# Antibody mutations against a bacterial DUF4279 domain-containing protein

Target, a bacterial DUF4279 domain-containing protein: MLNNSIEVTFYMESNDYINMREIDKILNIKNAEFYSKGDLFTSPNKKVQFIIEHSYYSFGIDKEENLNEKINKIMQKIEDIKKNLNYIFKKYKLNKELIIYSWANDEATREYKISLKQIQLLSELGIELKIIHYNI

Starting antibody Fv, numbered sequentially along each chain: VH: EVQLVQSGAEVKKPGASVKVSCKASGYTGHNDFIHWVRQAPGQGLEWIGGIDIYAETPFYRRKFQGRVTMTADTSTSTVYMELSSLRSEDTAVYYCARKASLFRYQAFYWGQGTLVTVSS VL: DVQVTQSPSSLSASVGDRVTITCRSSQSAEQSDGYISLSWYLHKPGKAPQLLIYEASKRASGVPDRFSGSGSGTDFTLTISSLQPEDFATYYCQQSDRIVTTFGQGTKVEIK

Folding the sequences together gives this model.
């Protein structure tokens, strides 16, 4: 089993209240995680509770073992919903990030490739790229 | 109530393998990680690794690399941790745990634990 | 790797005593968005660990107010203002981010 993998996530947030349920109706993304500022989170066993302090919306990619396939899939998902994202970004002030998490515990070289077309898409939507690498 | 439910206690001989299950009721999101933590008698909590149940991507602490395999079955919302080449020092209570949130709240909530005893 | 060290490893105390446990991490527990990913747990044999404090200083639901957490950056403290009979247990700090988690080695609080 590889201990040499990645996760990719699109994340957007605001310090202000935004009804993220309405954003989810617009985006209709399976497995999105979202909360509005002021929501009470309660863990399934009810032993952890906290008040959500920022409105946020995030989604990731289905199972993929190849790093560039995960990147290509999330970029394609963003492209597919580009018009809805433009509508949302015009209506709401949001900080927006594409986040790549990676980890490895061997000496193999890791390569991340983001194409010129993908860079242009991020730029057009005002989405920042963040890369986080873990040594575990 | 939704919670993490683990399989029952196991008794194994040295050199064998054990596979512990953890059913995570209410799993719905991407990047939802199920972690495995153990406690041997007289020892502290020791993180083994985890798996993103949705992406089915495992990550292992280096100490366990090569002996541990974590898998997920999203149709049943169940994760598995298999530890091979068991030794007496692998005797421990094994917990699965889930983080409360993906981005802001990194506290765990826990399964009930599974005792694994490795004895001759 | 993140290293998390608790102090002391054990202590003896009486009911009513004030108890202070420290936790030091090799990396800041503050995430890029300002959240502090440092938690405290109580653990008794035969039971799952119980969350006491999350985000360095916030009490979990149902946790008595005699438990408090403080600190920032790499240095954190759990305080029990007046020790009760049910508080004799082992306490762990946890530094976690989205992928990786590390526990301190534990502090056993024993009856004097």
């Amino acid at each position: 089993m590889l201990n040499n993998s990645i996760e990719v996530t699109f994340y957007m947030e605001s310090n202000d209240y935004i009804n993220m349920r309405e954003i989810d109706k617009i985006l209709n993304i399976k497995n999105a995680e979202f909360y509005s500022k002021g929501d009470l989170f309660t863990s399934p066993n009810k032993k952890v509770q906290f008040i959500i302090e920022h409105s946020y919306y995030s989604f990731g990619i289905d199972k993929e073992e190849n790093l560039n396939e995960k990147i290509n899939k999330i970029m394609q998902k963003i492209e597919d919903i580009k018009k809805n994202l433009n509508y949302i970004f015009k209506k709401y002030k949001l900080n927006k990030e594409l986040i790549i998490y990676s980890w490895a515990n061997d000496e193999a070289t890791r390569e991340y490739k983001i194409s010129l077309k993908q860079i242009q898409l991020l730029s057009e939507l005002g989405i920042e790229l963040k890369i986080i690498h873990y040594n575990i | 109530e939704v919670q993490l439910v683990q399989s029952g206690a196991e008794v194994k001989k040295p050199g064998a393998s054990v596979k512990v299950s953890c059913k995570a009721s209410g799993y719905t999101g991407h990047n939802d990680f199920i972690h495995w933590v153990r406690q041997a008698p007289g020892q502290g909590l020791e993180w083994i690794g985890g798996i993103d149940i949705y992406a089915e991507t495992p990550f292992y602490r280096r100490k366990f690399q090569g002996r541990v395999t974590m898998t997920a079955d999203t149709s049943t919302s169940t994760v598995y941790m298999e530890l091979s080449s068991l030794r007496s020092e692998d005797t421990a209570v094994y917990y699965c745990a889930r983080k409360a949130s993906l981005f802001r709240y990194q506290a765990f909530y826990w399964g009930q634990g599974t005792l694994v005893t490795v004895s001759s | 790797d993140v290293q998390v060290t608790q102090s002391p490893s054990s202590l003896s105390a009486s009911v009513g005593d004030r108890v202070t446990i420290t936790c030091r991490s090799s990396q800041s527990a503050e995430q890029s968005d300002g959240y502090i990913s440092l938690s405290w747990y109580l653990h008794k044999p035969g039971k799952a660990p119980q969350l006491l404090i999350y985000e360095a200083s916030k009490r979990a639901s149902g946790v008595p107010d005699r438990f408090s957490g403080s600190g920032s950056g790499t240095d954190f403290t759990l305080t029990i203002s007046s020790l009760q009979p049910e508080d004799f247990a082992t306490y762990y700090c946890q530094q976690s981010d989205r992928i990786v988690t590390t526990f301190g080695q534990g502090t056993k609080v024993e009856i004097k």

All structures here, and the binding outcomes drawn from them, are computed rather than measured.

1. When heavy-chain L102R is modeled, the complex with the target is stabilized. In CDR-H3, leucine only grazes target Glu33, whereas arginine rests against it and forms hydrogen bonds involving the backbone at target Asn31 and Glu33. A long polar side chain seems to suit this strand edge better than leucine. This candidate becomes the current lead.

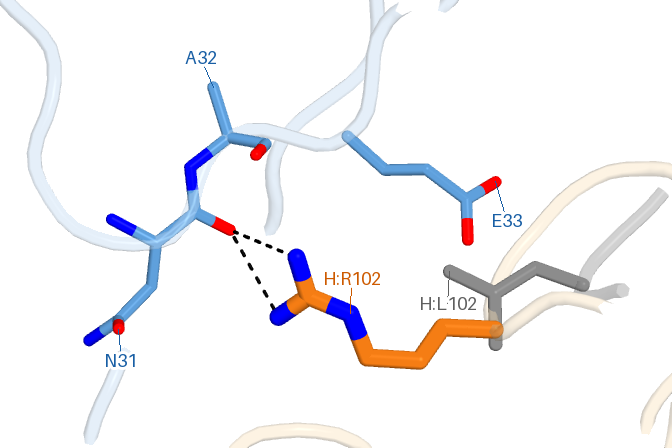
Heavy-chain L102R near target Asn31, Ala32 and Glu33, with the old side chain gray, the new one orange and target residues blue. Here and below, any dashes link polar atoms that lie close in one sampled model; the text counts only contacts that most of the models share.

2. For predicted binding, heavy-chain Y105L with F108L is very harmful. In CDR-H3, Tyr105 spans target Phe50, Ile52 and Tyr56, while leucine reaches only Phe50. Position 108 loses a marginal contact with target Val48. Reduced aromatic packing is a likely cause, though neither mutation is tested alone. The current lead stays.

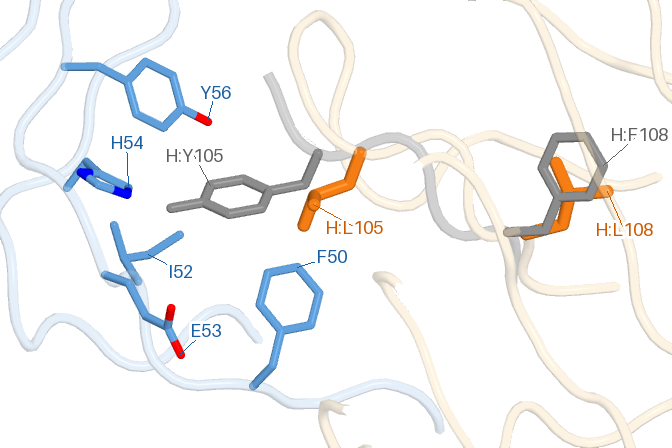
Heavy-chain Y105L and F108L, with target Phe50, Ile52 and Tyr56.

3. The next candidate pairs heavy-chain R104K with light-chain K58R, and is predicted to bind about as tightly as the current lead. In CDR-H3, lysine gives up arginine's salt bridge to target Glu13 and hydrogen bonds to target Tyr11 and His54. The CDR-L2 mutation loses a salt bridge to target Glu53. A new one between heavy-chain Glu56 and target Lys63 may compensate. Neither mutation is kept.

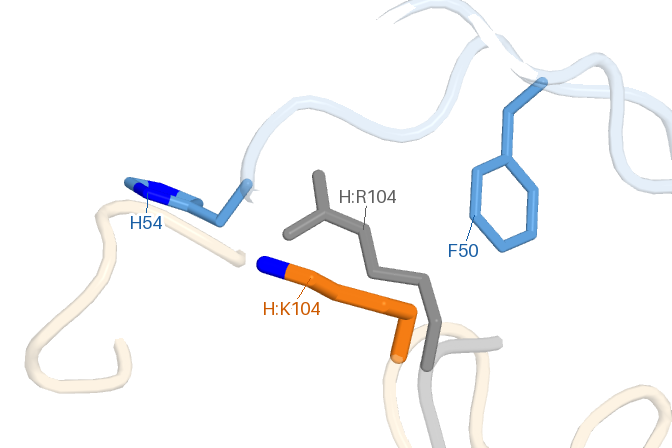
Heavy-chain R104K near target Phe50 and His54, with the old binder laid onto the new pose.

4. Computed against the current lead, heavy-chain G29F with light-chain R98Y is positive for binding. Phenylalanine gives CDR-H1 a contact with target Glu33 that glycine lacks. In CDR-L3, tyrosine gives up a salt bridge to target Glu7 but stays against target Tyr101, reaches Ile132 and hydrogen-bonds to Lys130. Either ring could be supplying useful packing, and both are carried forward.

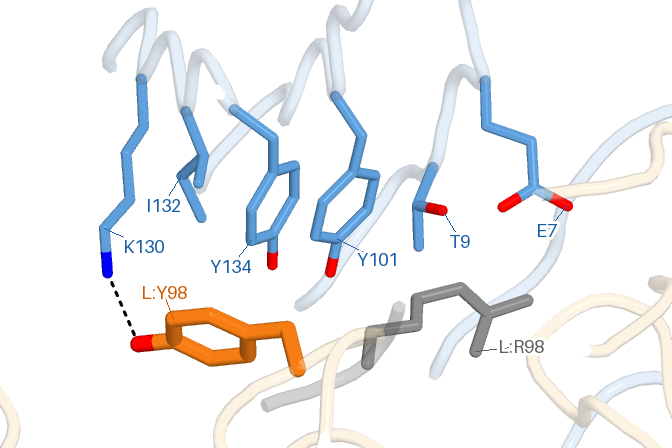
Light-chain R98Y among target Glu7, Tyr101, Lys130 and Ile132.

5. When heavy-chain A55Q and light-chain I99W are modeled, the complex is strongly destabilized. In CDR-H2, glutamine replaces glancing contacts with hydrogen bonds to the backbone of target Ile61, Asp62 and Glu64. In CDR-L3, tryptophan retains packing against target Tyr101, Trp103 and Tyr134 and adds Glu7, but loses a backbone hydrogen bond with Tyr134. CDR-H1 also loses hydrogen bonds, so the added bulk may disturb the wider fit. Both are dropped.

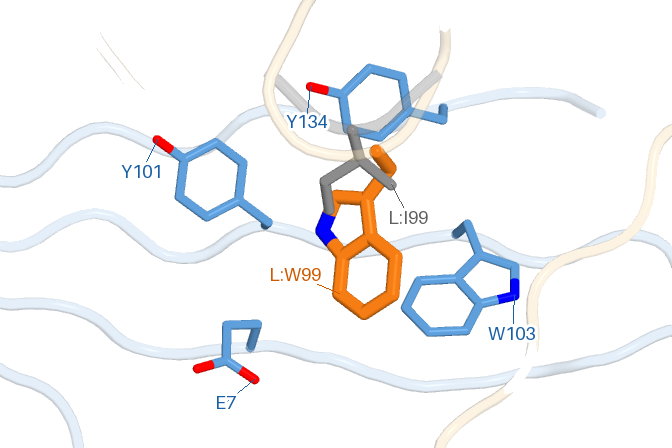
Light-chain I99W among target Glu7, Tyr101, Trp103 and Tyr134.

6. For predicted binding, the heavy-chain combination F33H, D52N and F103R is beneficial. His33 in CDR-H1 and Asn52 in CDR-H2 hydrogen-bond to target Glu7, which previously faced a nonpolar ring and a like charge. In CDR-H3, Arg103 keeps phenylalanine's contact with target Tyr11 and gains a salt bridge to target Glu97, though near Lys130. Better matching of these acidic strands plausibly explains the gain. All three enter the current lead.

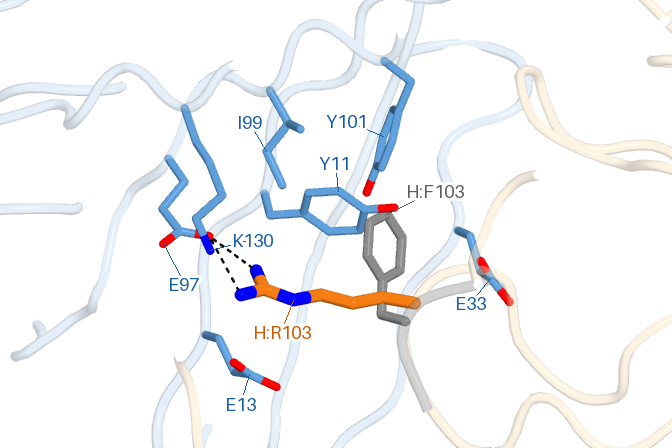
Heavy-chain F103R near target Tyr11, Glu13, Glu97 and Lys130.

7. Heavy-chain N31R and light-chain Y98F are evaluated together, giving a looser predicted binder than the current lead. In CDR-H1, arginine trades a hydrogen bond to target Thr9 for a salt bridge to target Asp62, and its neighbors lose backbone hydrogen bonds with target Asn31. Light-chain Phe98 keeps tyrosine's packing but lacks the hydroxyl that now bonds to target Glu7. Either loss could matter, and neither mutation is retained.

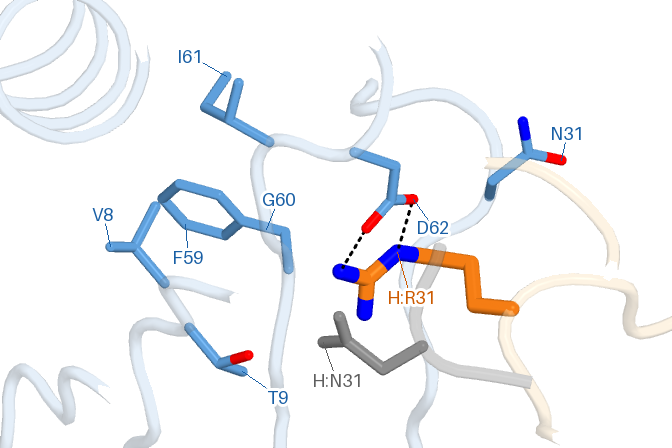
Heavy-chain N31R near target Thr9, Asn31, Gly60 and Asp62.

8. Heavy-chain H30A with A100F computes as roughly flat for binding. In CDR-H1, alanine preserves the backbone pairing with target Asn31 but loses histidine's hydrogen bond to target Gly60. In CDR-H3, phenylalanine extends packing from target Phe41 and Phe50 to Ser43 and Val48. A loss and a gain may be canceling. The current lead is unchanged.

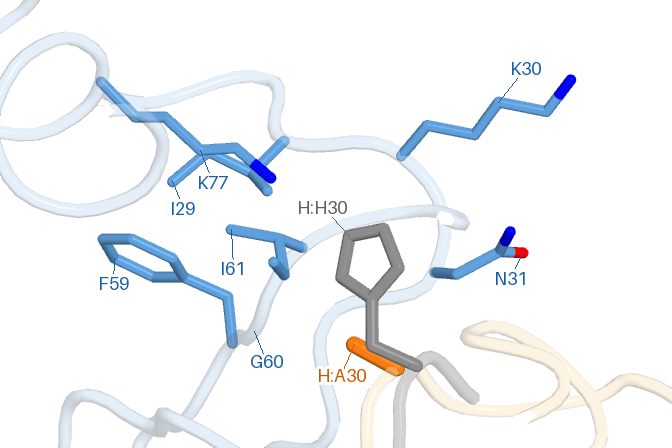
Heavy-chain H30A near target Asn31, Gly60 and Ile61.

9. When heavy-chain R102Y and R103Y are modeled with light-chain I99E, the complex is destabilized. The tyrosines lie against target aromatics, including Tyr56, but salt bridges to target Glu33 and Glu97 disappear. Light-chain Glu99 still touches target Trp103 but loses Tyr134, and a charge probably suits that aromatic patch poorly. The pose also shifts, further blurring the cause. The candidate is set aside.

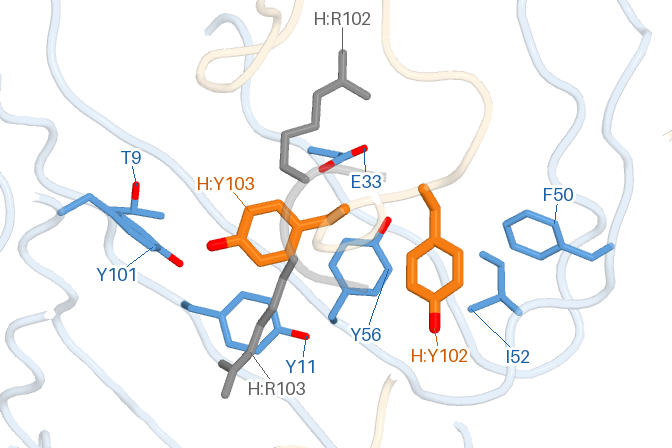
Heavy-chain R102Y and R103Y among target Tyr11, Glu33, Phe50 and Tyr56.

10. For predicted binding, heavy-chain F59Y with light-chain Y98N is harmful. Either ring at position 59 in CDR-H2 rests on target Trp103. Light-chain Asn98 still meets target Tyr101 but loses tyrosine's packing and hydrogen bond with target Glu7. Its shorter reach is the likelier cause, although it is not tested alone. The current lead stands.

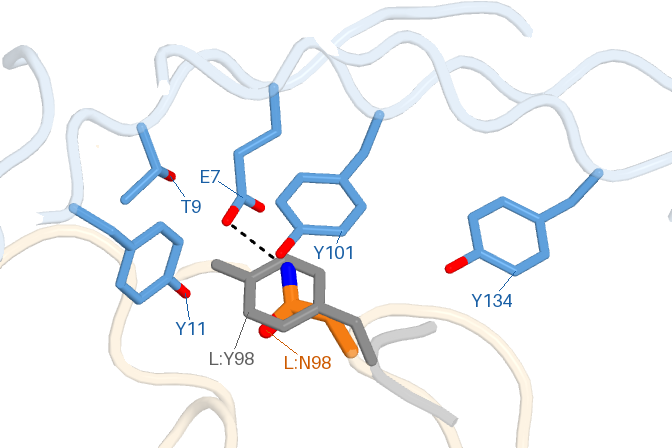
Light-chain Y98N near target Glu7 and Tyr101.

11. This candidate combines heavy-chain F29K and R102N with light-chain K58D, and its expected affinity about matches the current lead's. Heavy-chain Asn102 loses the salt bridge to target Glu33, while Lys29 forms one where phenylalanine only packed, perhaps compensating. Light-chain Asp58 turns a salt bridge with target Glu53 into a like-charge encounter, with no evident net cost. None is carried forward.

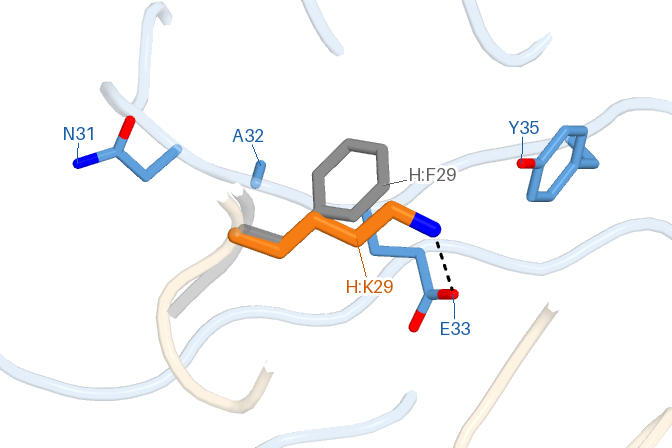
Heavy-chain F29K near target Ala32, Glu33 and Tyr35.

12. Computed against the current lead, heavy-chain F29S with A100I is positive for binding. Serine only brushes target Ala32 and Glu33, where phenylalanine packed. Isoleucine meets target Ser43 and Val48, whereas alanine met Phe41 and Phe50. The pose shifts, and heavy-chain His30 gains contact with target Thr9 and hydrogen bonds to target Ser58. The benefit may come from this reseating. Both mutations are kept.

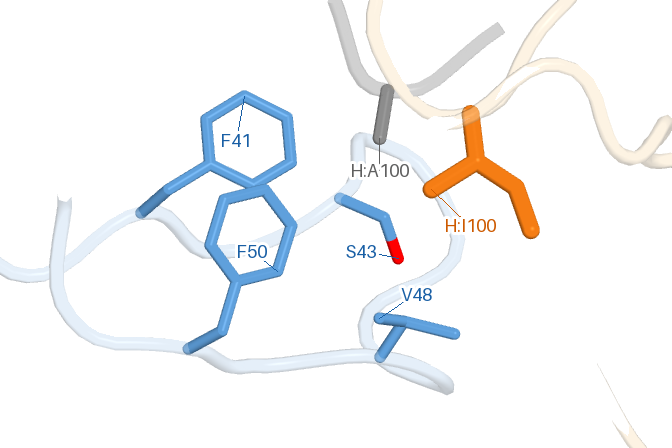
Heavy-chain A100I among target Phe41, Ser43, Val48 and Phe50.

13. When heavy-chain H30Q is modeled, the complex is destabilized. Glutamine keeps hydrogen bonds with the backbone of target Asn31 and Gly60 and adds one to Asp62, but loses histidine's contacts with target Thr9, Ala32, Ser58 and Phe59. The ring appears to fit this site better. The earlier alanine was tolerated, but alongside another mutation and before the latest pose shift. Histidine stays.

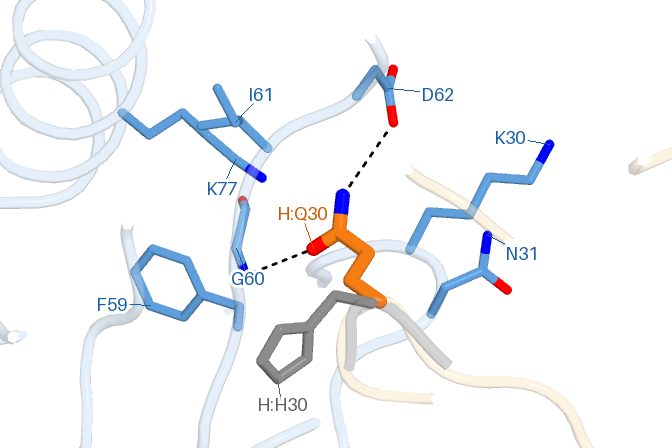
Heavy-chain H30Q near target Asn31, Phe59, Gly60 and Asp62.

14. For predicted binding, heavy-chain N52E with S101P is harmful. Glutamate replaces a hydrogen bond to target Glu7 with a neighboring negative charge. In CDR-H3, proline keeps serine's contact with target Phe50 but loses Phe41. Repulsion, a constrained backbone or both may be responsible, and neither mutation is kept.

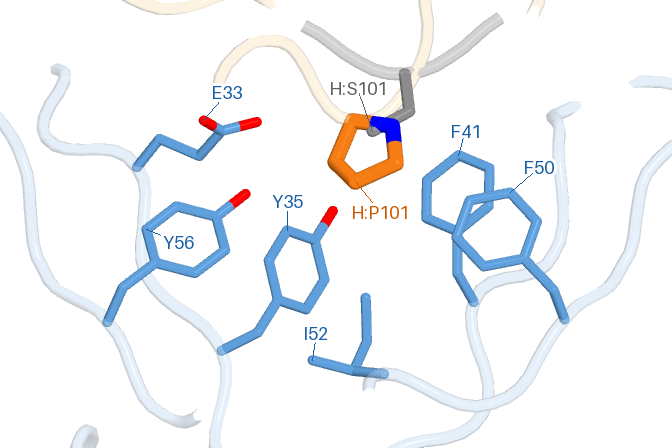
Heavy-chain S101P near target Phe41, Phe50 and Tyr56.

The best design overall is candidate 12, predicted to bind far better than the start, with a confidently modeled interface. It carries heavy-chain G29S, F33H, D52N, A100I, L102R and F103R, plus light-chain R98Y.

Final sequence: VH: EVQLVQSGAEVKKPGASVKVSCKASGYTSHNDHIHWVRQAPGQGLEWIGGINIYAETPFYRRKFQGRVTMTADTSTSTVYMELSSLRSEDTAVYYCARKISRRRYQAFYWGQGTLVTVSS VL: DVQVTQSPSSLSASVGDRVTITCRSSQSAEQSDGYISLSWYLHKPGKAPQLLIYEASKRASGVPDRFSGSGSGTDFTLTISSLQPEDFATYYCQQSDYIVTTFGQGTKVEIK

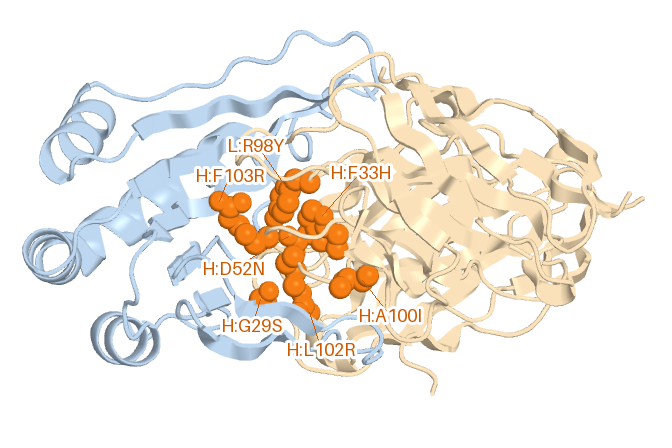
The final complex, with the target pale blue, the binder pale orange and side chains that differ from the start as orange spheres.

The predictions favor hydrogen-bond donors around target Glu7, supplied by heavy-chain His33 and Asn52 and light-chain Tyr98. They also favor heavy-chain His30 against target Ser58 to Gly60, and a positive charge at heavy-chain 103 near target Glu13. Arginine outperforms leucine at heavy-chain 102, though it shows no steady contact in the final complex.

Elsewhere, they favor hydrophobic packing: heavy-chain Ile100 on target Val48, heavy-chain Tyr105 on target Phe50, and light-chain Ile99 on target Trp103 and Tyr134.

On the heavy chain, the predictions argue against glutamine at 30, an acid at 52, proline at 101 and leucine at 105. On the light chain, they disfavor losing the hydroxyl or reach of Tyr98, and adding bulk or negative charge at 99. Only heavy-chain L102R and H30Q are tested alone, so the other preferences are inferred from combinations.